# Mutations in a nanobody designed against Protein yippee-like

The target was Protein yippee-like from Gobiidae.

Target sequence: MDRQWMTFHCEKCNTVLGDGLSVCGEVKSINCIVLLKVTKDIVINDKKETGQKGDLAHCIYSVLSCRCCRSVVGRIIVSSSAQFSNYRSLFLLQKSKINCYLLDSTSLVKATSMSFDVKPLVESMKEMMLKFETIKSRITYVKQELANSTFSSC

Starting nanobody, numbered sequentially along the chain: QVQLQESGGGLVQPGGSLRLSCAASGFDSWINVMGWFRQAPGKEREFVAASWRYIGETNYADSVKGRFTISTDNAKNTVYLQMNSLNSGDTAVYYCAAGVGPPGVRNLEEFMFYWGQGTQVTVSS

Folding the sequences together gives this model.
Amino acid sequence: MDRQWMTFHCEKCNTVLGDGLSVCGEVKSINCIVLLKVTKDIVINDKKETGQKGDLAHCIYSVLSCRCCRSVVGRIIVSSSAQFSNYRSLFLLQKSKINCYLLDSTSLVKATSMSFDVKPLVESMKEMMLKFETIKSRITYVKQELANSTFSSC
Amino acid sequence: QVQLQESGGGLVQPGGSLRLSCAASGFDSWINVMGWFRQAPGKEREFVAASWRYIGETNYADSVKGRFTISTDNAKNTVYLQMNSLNSGDTAVYYCAAGVGPPGVRNLEEFMFYWGQGTQVTVSS
Repeated sequence: MDRQWMTFHCEKCNTVLGDGLSVCGEVKSINCIVLLKVTKDIVINDKKETGQKGDLAHCIYSVLSCRCCRSVVGRIIVSSSAQFSNYRSLFLLQKSKINCYLLDSTSLVKATSMSFDVKPLVESMKEMMLKFETIKSRITYVKQELANSTFSSC
Repeated sequence: QVQLQESGGGLVQPGGSLRLSCAASGFDSWINVMGWFRQAPGKEREFVAASWRYIGETNYADSVKGRFTISTDNAKNTVYLQMNSLNSGDTAVYYCAAGVGPPGVRNLEEFMFYWGQGTQVTVSS
């Protein structure tokens, strides 16, 4: 599945939160997709939270919520152990809160049923920098497709 | 295309201060880090300071910690470098850069896609 041809939607209200062109990784231990960029309909909560259990225990992060329905959809890690150090300042979308719209097949699937296994994070980020012109063309196409469908911003 | 324009360089006496500015035009929303690098004559370009947009984190080279402060105006896509207590070792061309990289990366320069033309800072008695 070519993840570059998909959009990410809030599972509760279908608001567009991001796209496959921005995906640079996945963190399976916390069930998150790693994005470089999200849409304006992601709200970053100013209040920092401290993780209480699991792999995020003692990490400090900001919560990401959907602007339209205010559902929590992910986080940005501010401070972490070495395990998550390279993921700080990136958008981590919780797969259980996300549906994927697949442009090629015009179908909607749960993000939890998808795999976003990619190269190590650093390699993925470097590749995206080198593909900048191609990404601009795909973003224009995705914006046009979203304008012609029921998936839109608030 | 993103274009970076530095300003604020000049001649200053040891112990003096300068404030550099870098304005980004055509800013790409993919950019999550802006920063400053410098290159002295006959030396390799080196990291000075960087700021990450969404987490408020800054990082500094050891040689400038406590003397330099990076700050940003995200509404104007502008980054500043306040340089205090300048010494002759700070003489260099200072470059603004912007890119996409995690804060923990060892070689941040590899993640800088856009570069300014540079502004000369000269510290001499």

All structures and outcomes here were computed by structure prediction, and none was tested experimentally.

## CDR3 beside target L36 and R88

The first mutant, V100N, replaced a CDR3 valine that lay against target L36 and M125. Under V100N, the predicted affinity moved sharply downward from that of the starting sequence, which remained the working design. The mutant could not be placed reliably on the target. A polar amide was probably a poor match for these hydrophobic neighbors.

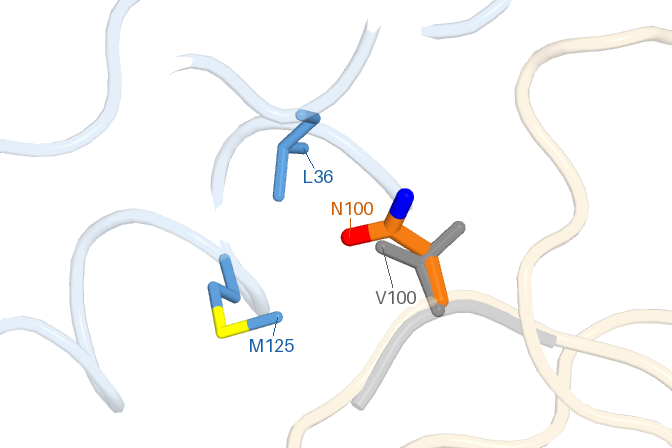
V100N overlaid on the earlier pose near target L36 and M125, with the old side chain gray, the new one orange and target residues blue. Here and below, any dashes link polar atoms that lie close in one sampled model; the text counts only contacts that most of the models share.

P103R changed a CDR3 proline that rested on target R88 and S89. Relative to the working design, the predicted affinity was greatly lowered. No dependable pose emerged, but a long, positively charged side chain may have been crowded or repelled by R88.

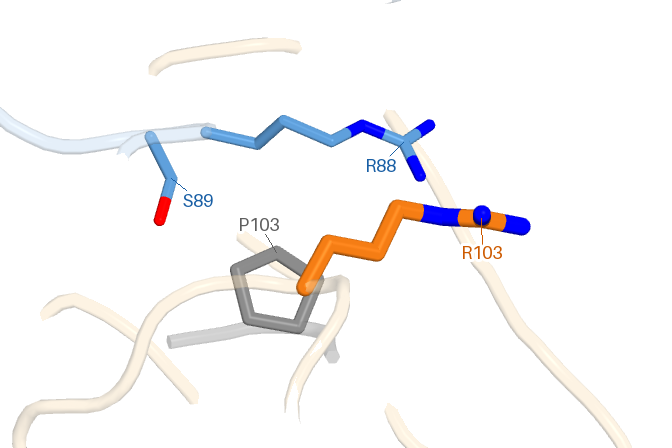
P103R with target R88 and S89.

## CDR2 and the target's strands

In CDR2, I55F replaced an isoleucine in contact with target V78 and S89. The I55F form was predicted to perform far worse than the working design. Its binding mode was uncertain. Phenylalanine preserved the hydrophobic character, so the size and flat shape of its ring were the likelier difficulty.

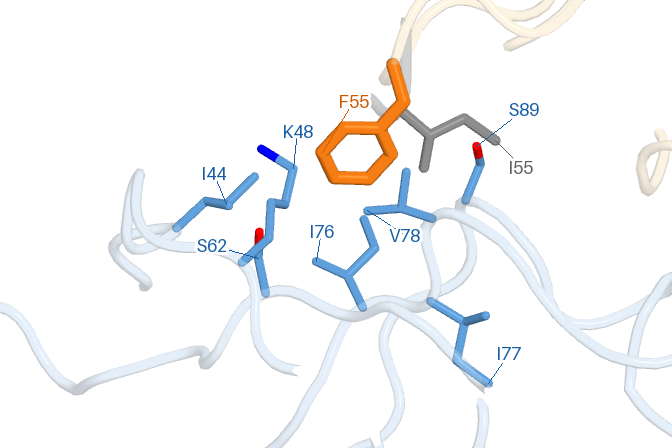
I55F amid target residues including I76, V78 and S89.

I55A/F111H shortened the same isoleucine and altered a CDR3 phenylalanine that lay on target V122 and K126. Under this pair, the computed affinity fell steeply, and the complex was poorly defined. Both mutations reduced hydrophobic surface, but their effects could not be separated.

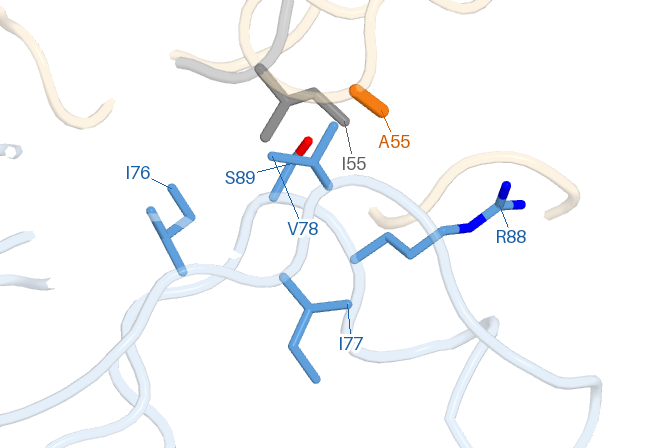
I55A, from I55A/F111H, near target I76, V78, R88 and S89.

I55V/V100F trimmed the side chain facing target V78 and S89 and enlarged the one facing target L36 and M125. Relative to the working design, the modelled affinity was much reduced, with no trustworthy pose. A gap at position 55, crowding at position 100 or both could have been responsible.

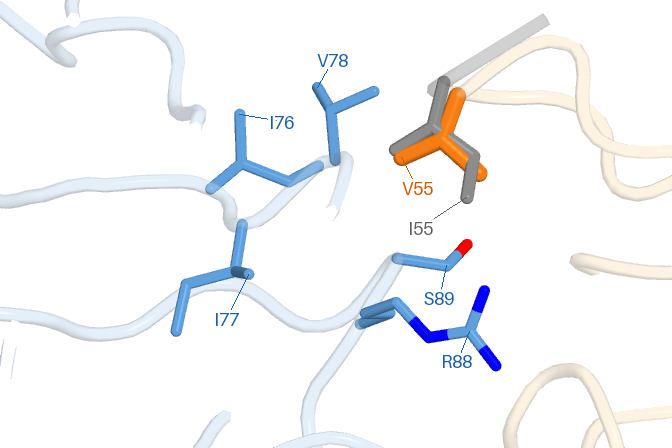
I55V, from I55V/V100F, near target I76, V78, R88 and S89.

I55Y put tyrosine in place of the isoleucine beside target V78 and S89. This form fared far worse in the prediction than the working design and also lacked a settled pose. Together with I55F, it suggested that the site could not accommodate an aromatic ring, with or without a hydroxyl.

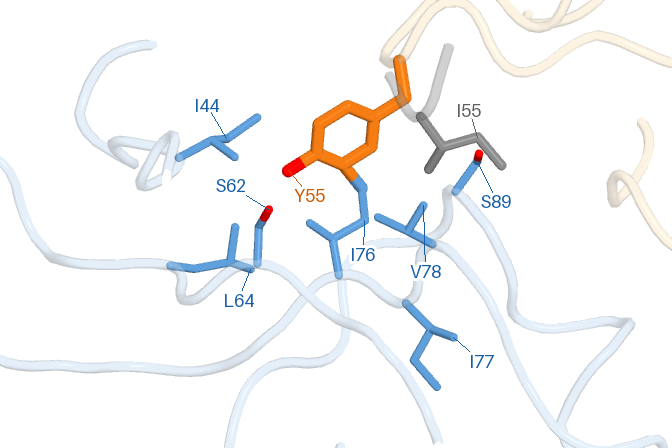
I55Y amid target residues including I44, I76, V78 and S89.

Y54N removed the neighboring CDR2 tyrosine, which leaned on target F91. Under Y54N, the predicted affinity moved downward. The asparagine touched target I76 and F91 and formed a hydrogen bond to the backbone of target S89. That bond apparently did not repay the loss of a broad aromatic face against a hydrophobic surface.

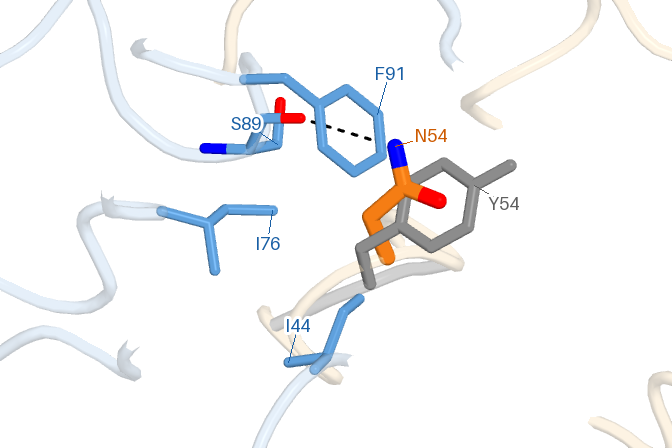
Y54N with target I44, I76, S89 and F91.

## The middle of CDR3 and CDR2 position 52

G101D added a charged side chain to a CDR3 glycine that only grazed target S89 and M125. Relative to the working design, the expected affinity was lowered, and the nanobody's placement became uncertain. The loop may have needed the small size or backbone freedom of glycine.

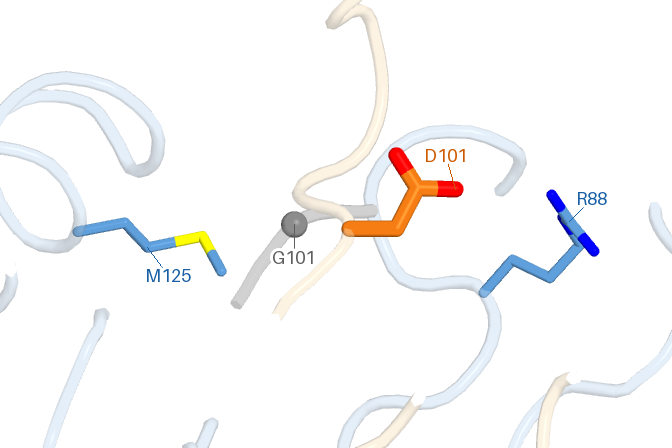
G101D with target R88 and M125.

P103V exchanged the proline on target R88 and S89 for valine. The P103V form was predicted to perform better than the working design and took its place. V103 kept the contact with R88, and nanobody I55 now reached target I76, although nanobody E110 no longer packed against target K126. A compact, uncharged side chain without the proline ring may have let the loops settle more favorably.

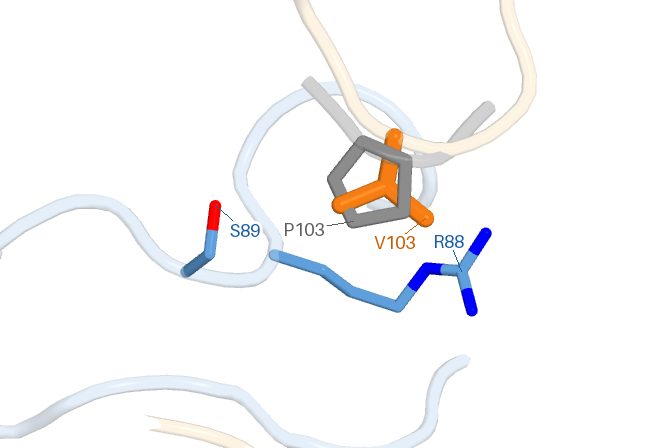
P103V with target R88 and S89.

On the P103V background, W52Y replaced a CDR2 tryptophan that made only slight contact with target S89. Under W52Y, the computed affinity declined. The tyrosine brushed S89 just as lightly, but nanobody I55 lost its contact with target I76. The larger ring may have served mainly to support CDR2.

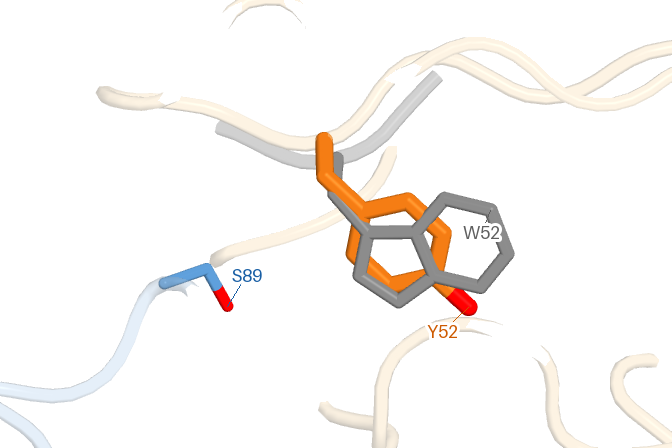
W52Y on the P103V background, with target S89.

G101T changed the CDR3 glycine, which now lay at the very edge of target M125. Relative to the working design, the predicted affinity was sharply lowered. The threonine merely skimmed target S89 and M125, while nanobody F111 gained a contact with target M129. These contacts did not explain the loss. Since both charged and neutral replacements fared poorly, the loop probably depended on glycine for its shape.

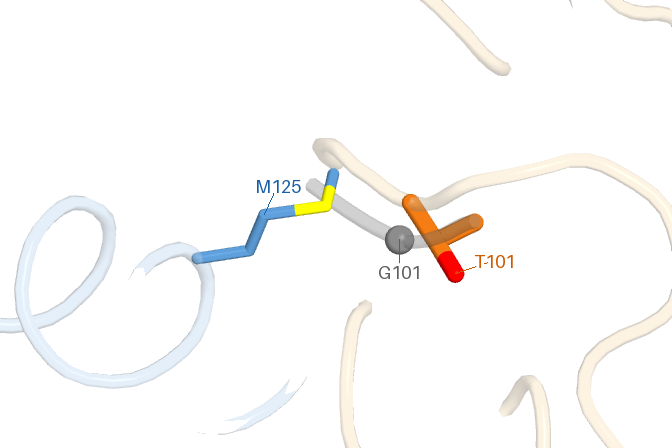
G101T with target M125.

V103G removed the valine side chain that rested on target R88. The V103G form was predicted to perform worse than the working design. The glycine backbone formed hydrogen bonds with R88, but both position 103 and nanobody I55 ceased to pack against that arginine. Contact with its aliphatic stem, or a less flexible loop, seemed to be worth more than the new bonds.

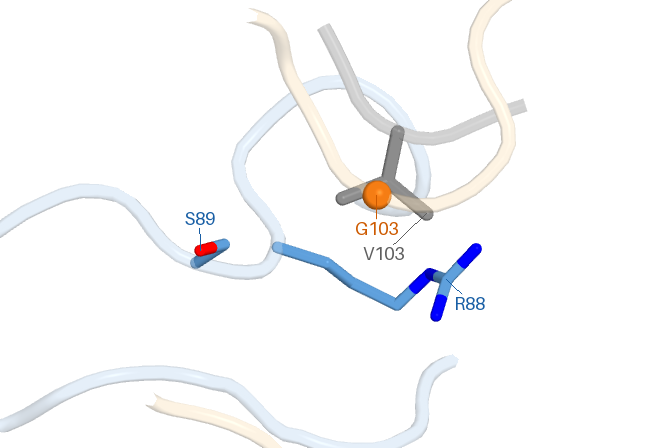
V103G with target R88 and S89.

P102M replaced the CDR3 proline lying on target M125. Under P102M, the modelled affinity moved downward. The methionine nevertheless spread across target N86, L121, V122 and M125. The wider contact may have been outweighed by the loss of proline's restraint on the backbone.

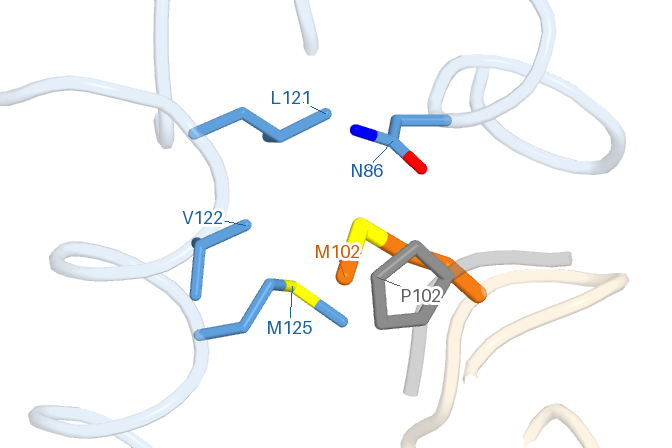
P102M with target N86, L121, V122 and M125.

V100I added a methylene group to the valine, which in the working design touched target L36 and M129. The predicted affinity was raised, and P103V/V100I became the working design. I100 retained both partners and extended to target F132. The backbones of nanobody V103 and E110 also gained hydrogen bonds to target N86 and K126, respectively. Isoleucine probably filled this hydrophobic patch more completely, consistent with the poor result for asparagine.

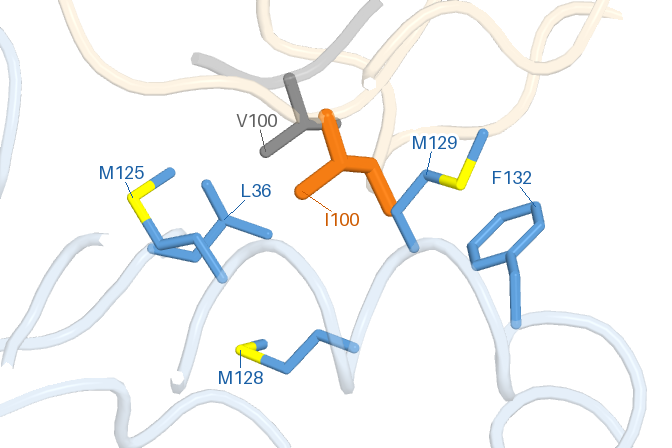
V100I with target L36, M125, M128, M129 and F132.

W52Y was then made on the P103V/V100I background, where the tryptophan still had little contact with target S89. This form performed far worse in the prediction than the working design. Y52 again only grazed S89, while nanobody P102 gained contact with target N86 and nanobody F113 lost contact with target E133. These distant shifts did not account for the size of the drop, though they were compatible with a structural role for W52.

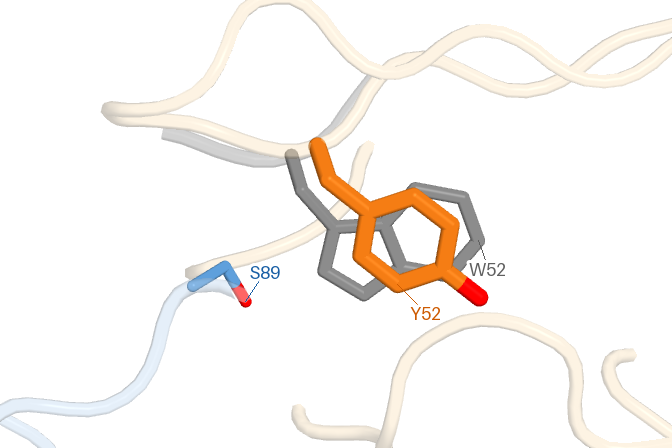
W52Y on the P103V/V100I background, with target S89.

## CDR1 and the flanks of the interface

D28T/F113L altered two loops. In CDR1, D28 had touched target F132 and formed a salt bridge with target K136, while in CDR3, F113 had covered target M129, F132 and E133. Under D28T/F113L, the predicted affinity moved upward, and both mutations joined the working design.

T28 made no persistent target contact, but the adjacent nanobody F27 now lay against target F132, K136 and I139. L113 kept M129 and F132, and the backbone hydrogen bond from nanobody E110 to target K126 disappeared. The new aromatic packing may have outweighed the lost salt bridge, but neither mutation was tested alone, so neither could be given the credit.

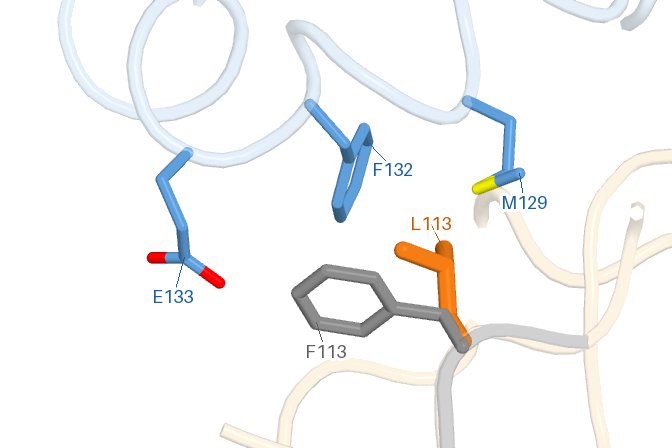
F113L, from D28T/F113L, with target M129, F132 and E133.

Y54F/F111S removed the hydroxyl from the tyrosine on target I76 and F91, and the ring from the phenylalanine on target V122 and K126. Relative to the working design, the computed affinity was greatly lowered.

F54 kept its partners and added target I44, whereas S111 lost its own and scarcely reached target M129. Elsewhere in CDR3, I100 lost target F132, P102 traded target V122 for N86, and V103 lost its hydrogen bond to N86. This pattern pointed toward F111S as the likelier cause, although the pair did not isolate it.

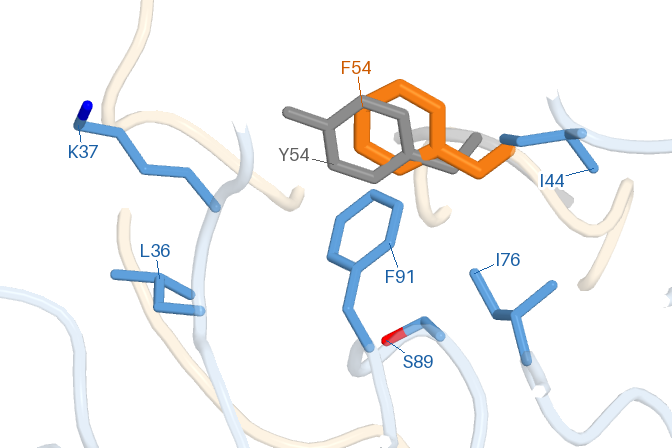
Y54F, from Y54F/F111S, with target residues including I44, I76 and F91.

N32D/L113F placed a negative charge on a CDR1 residue that touched target L36 and restored phenylalanine where leucine lay on target M129 and F132. This form was predicted to perform far worse than the working design and had no reliable pose. Earlier designs had accommodated F113, so a carboxylate beside hydrophobic L36 was the more plausible problem, though the two effects were not separated.

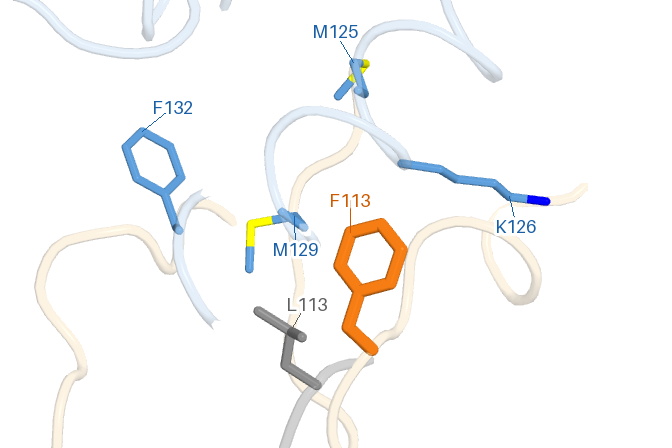
L113F, from N32D/L113F, with target M125, K126, M129 and F132.

## What the target wants from a binder

The best design overall was D28T/V100I/P103V/F113L. Its predicted affinity was far above that of the starting nanobody, and its interface was modelled with confidence.

Final sequence: QVQLQESGGGLVQPGGSLRLSCAASGFTSWINVMGWFRQAPGKEREFVAASWRYIGETNYADSVKGRFTISTDNAKNTVYLQMNSLNSGDTAVYYCAAGIGPVGVRNLEEFMLYWGQGTQVTVSS

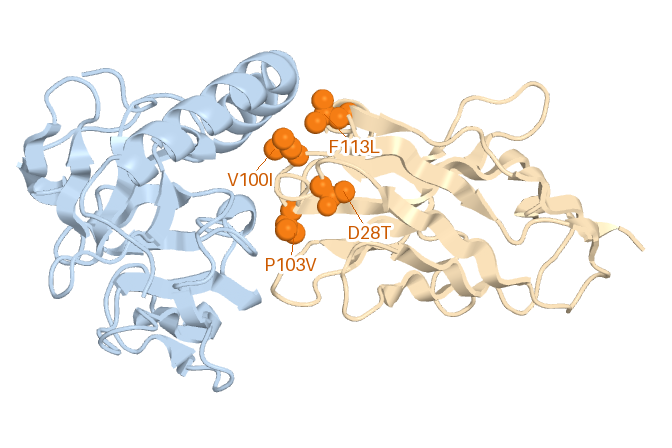
The final complex, with the target pale blue, the nanobody pale orange and side chains that differ from the start shown as orange spheres.

The predictions favored a largely hydrophobic interface. Target L36 and the helix bearing M125, M129 and F132 were covered by nanobody F27, W30, I100, P102 and L113, with F111 on target V122 and K126. W30 reached from target L21 to I139, but was never varied. On the target's strands, the preferred arrangement was an aromatic residue at nanobody position 54 against F91 and isoleucine at position 55 against I76 and V78. Salt bridges joined nanobody E57 to target R88 and nanobody E110 to target K126, although neither was probed by mutation.

In CDR3, the predictions preferred isoleucine at 100, glycine at 101, proline at 102 and valine at 103. They also favored keeping W52 in CDR2, which, like G101, mattered despite scant target contact. They disfavored a polar amide at 54 or 100, an aromatic ring at 55 and arginine at 103. Less certainly, because the evidence came from paired mutations, they argued against a polar residue at 111 or a negative charge at 32.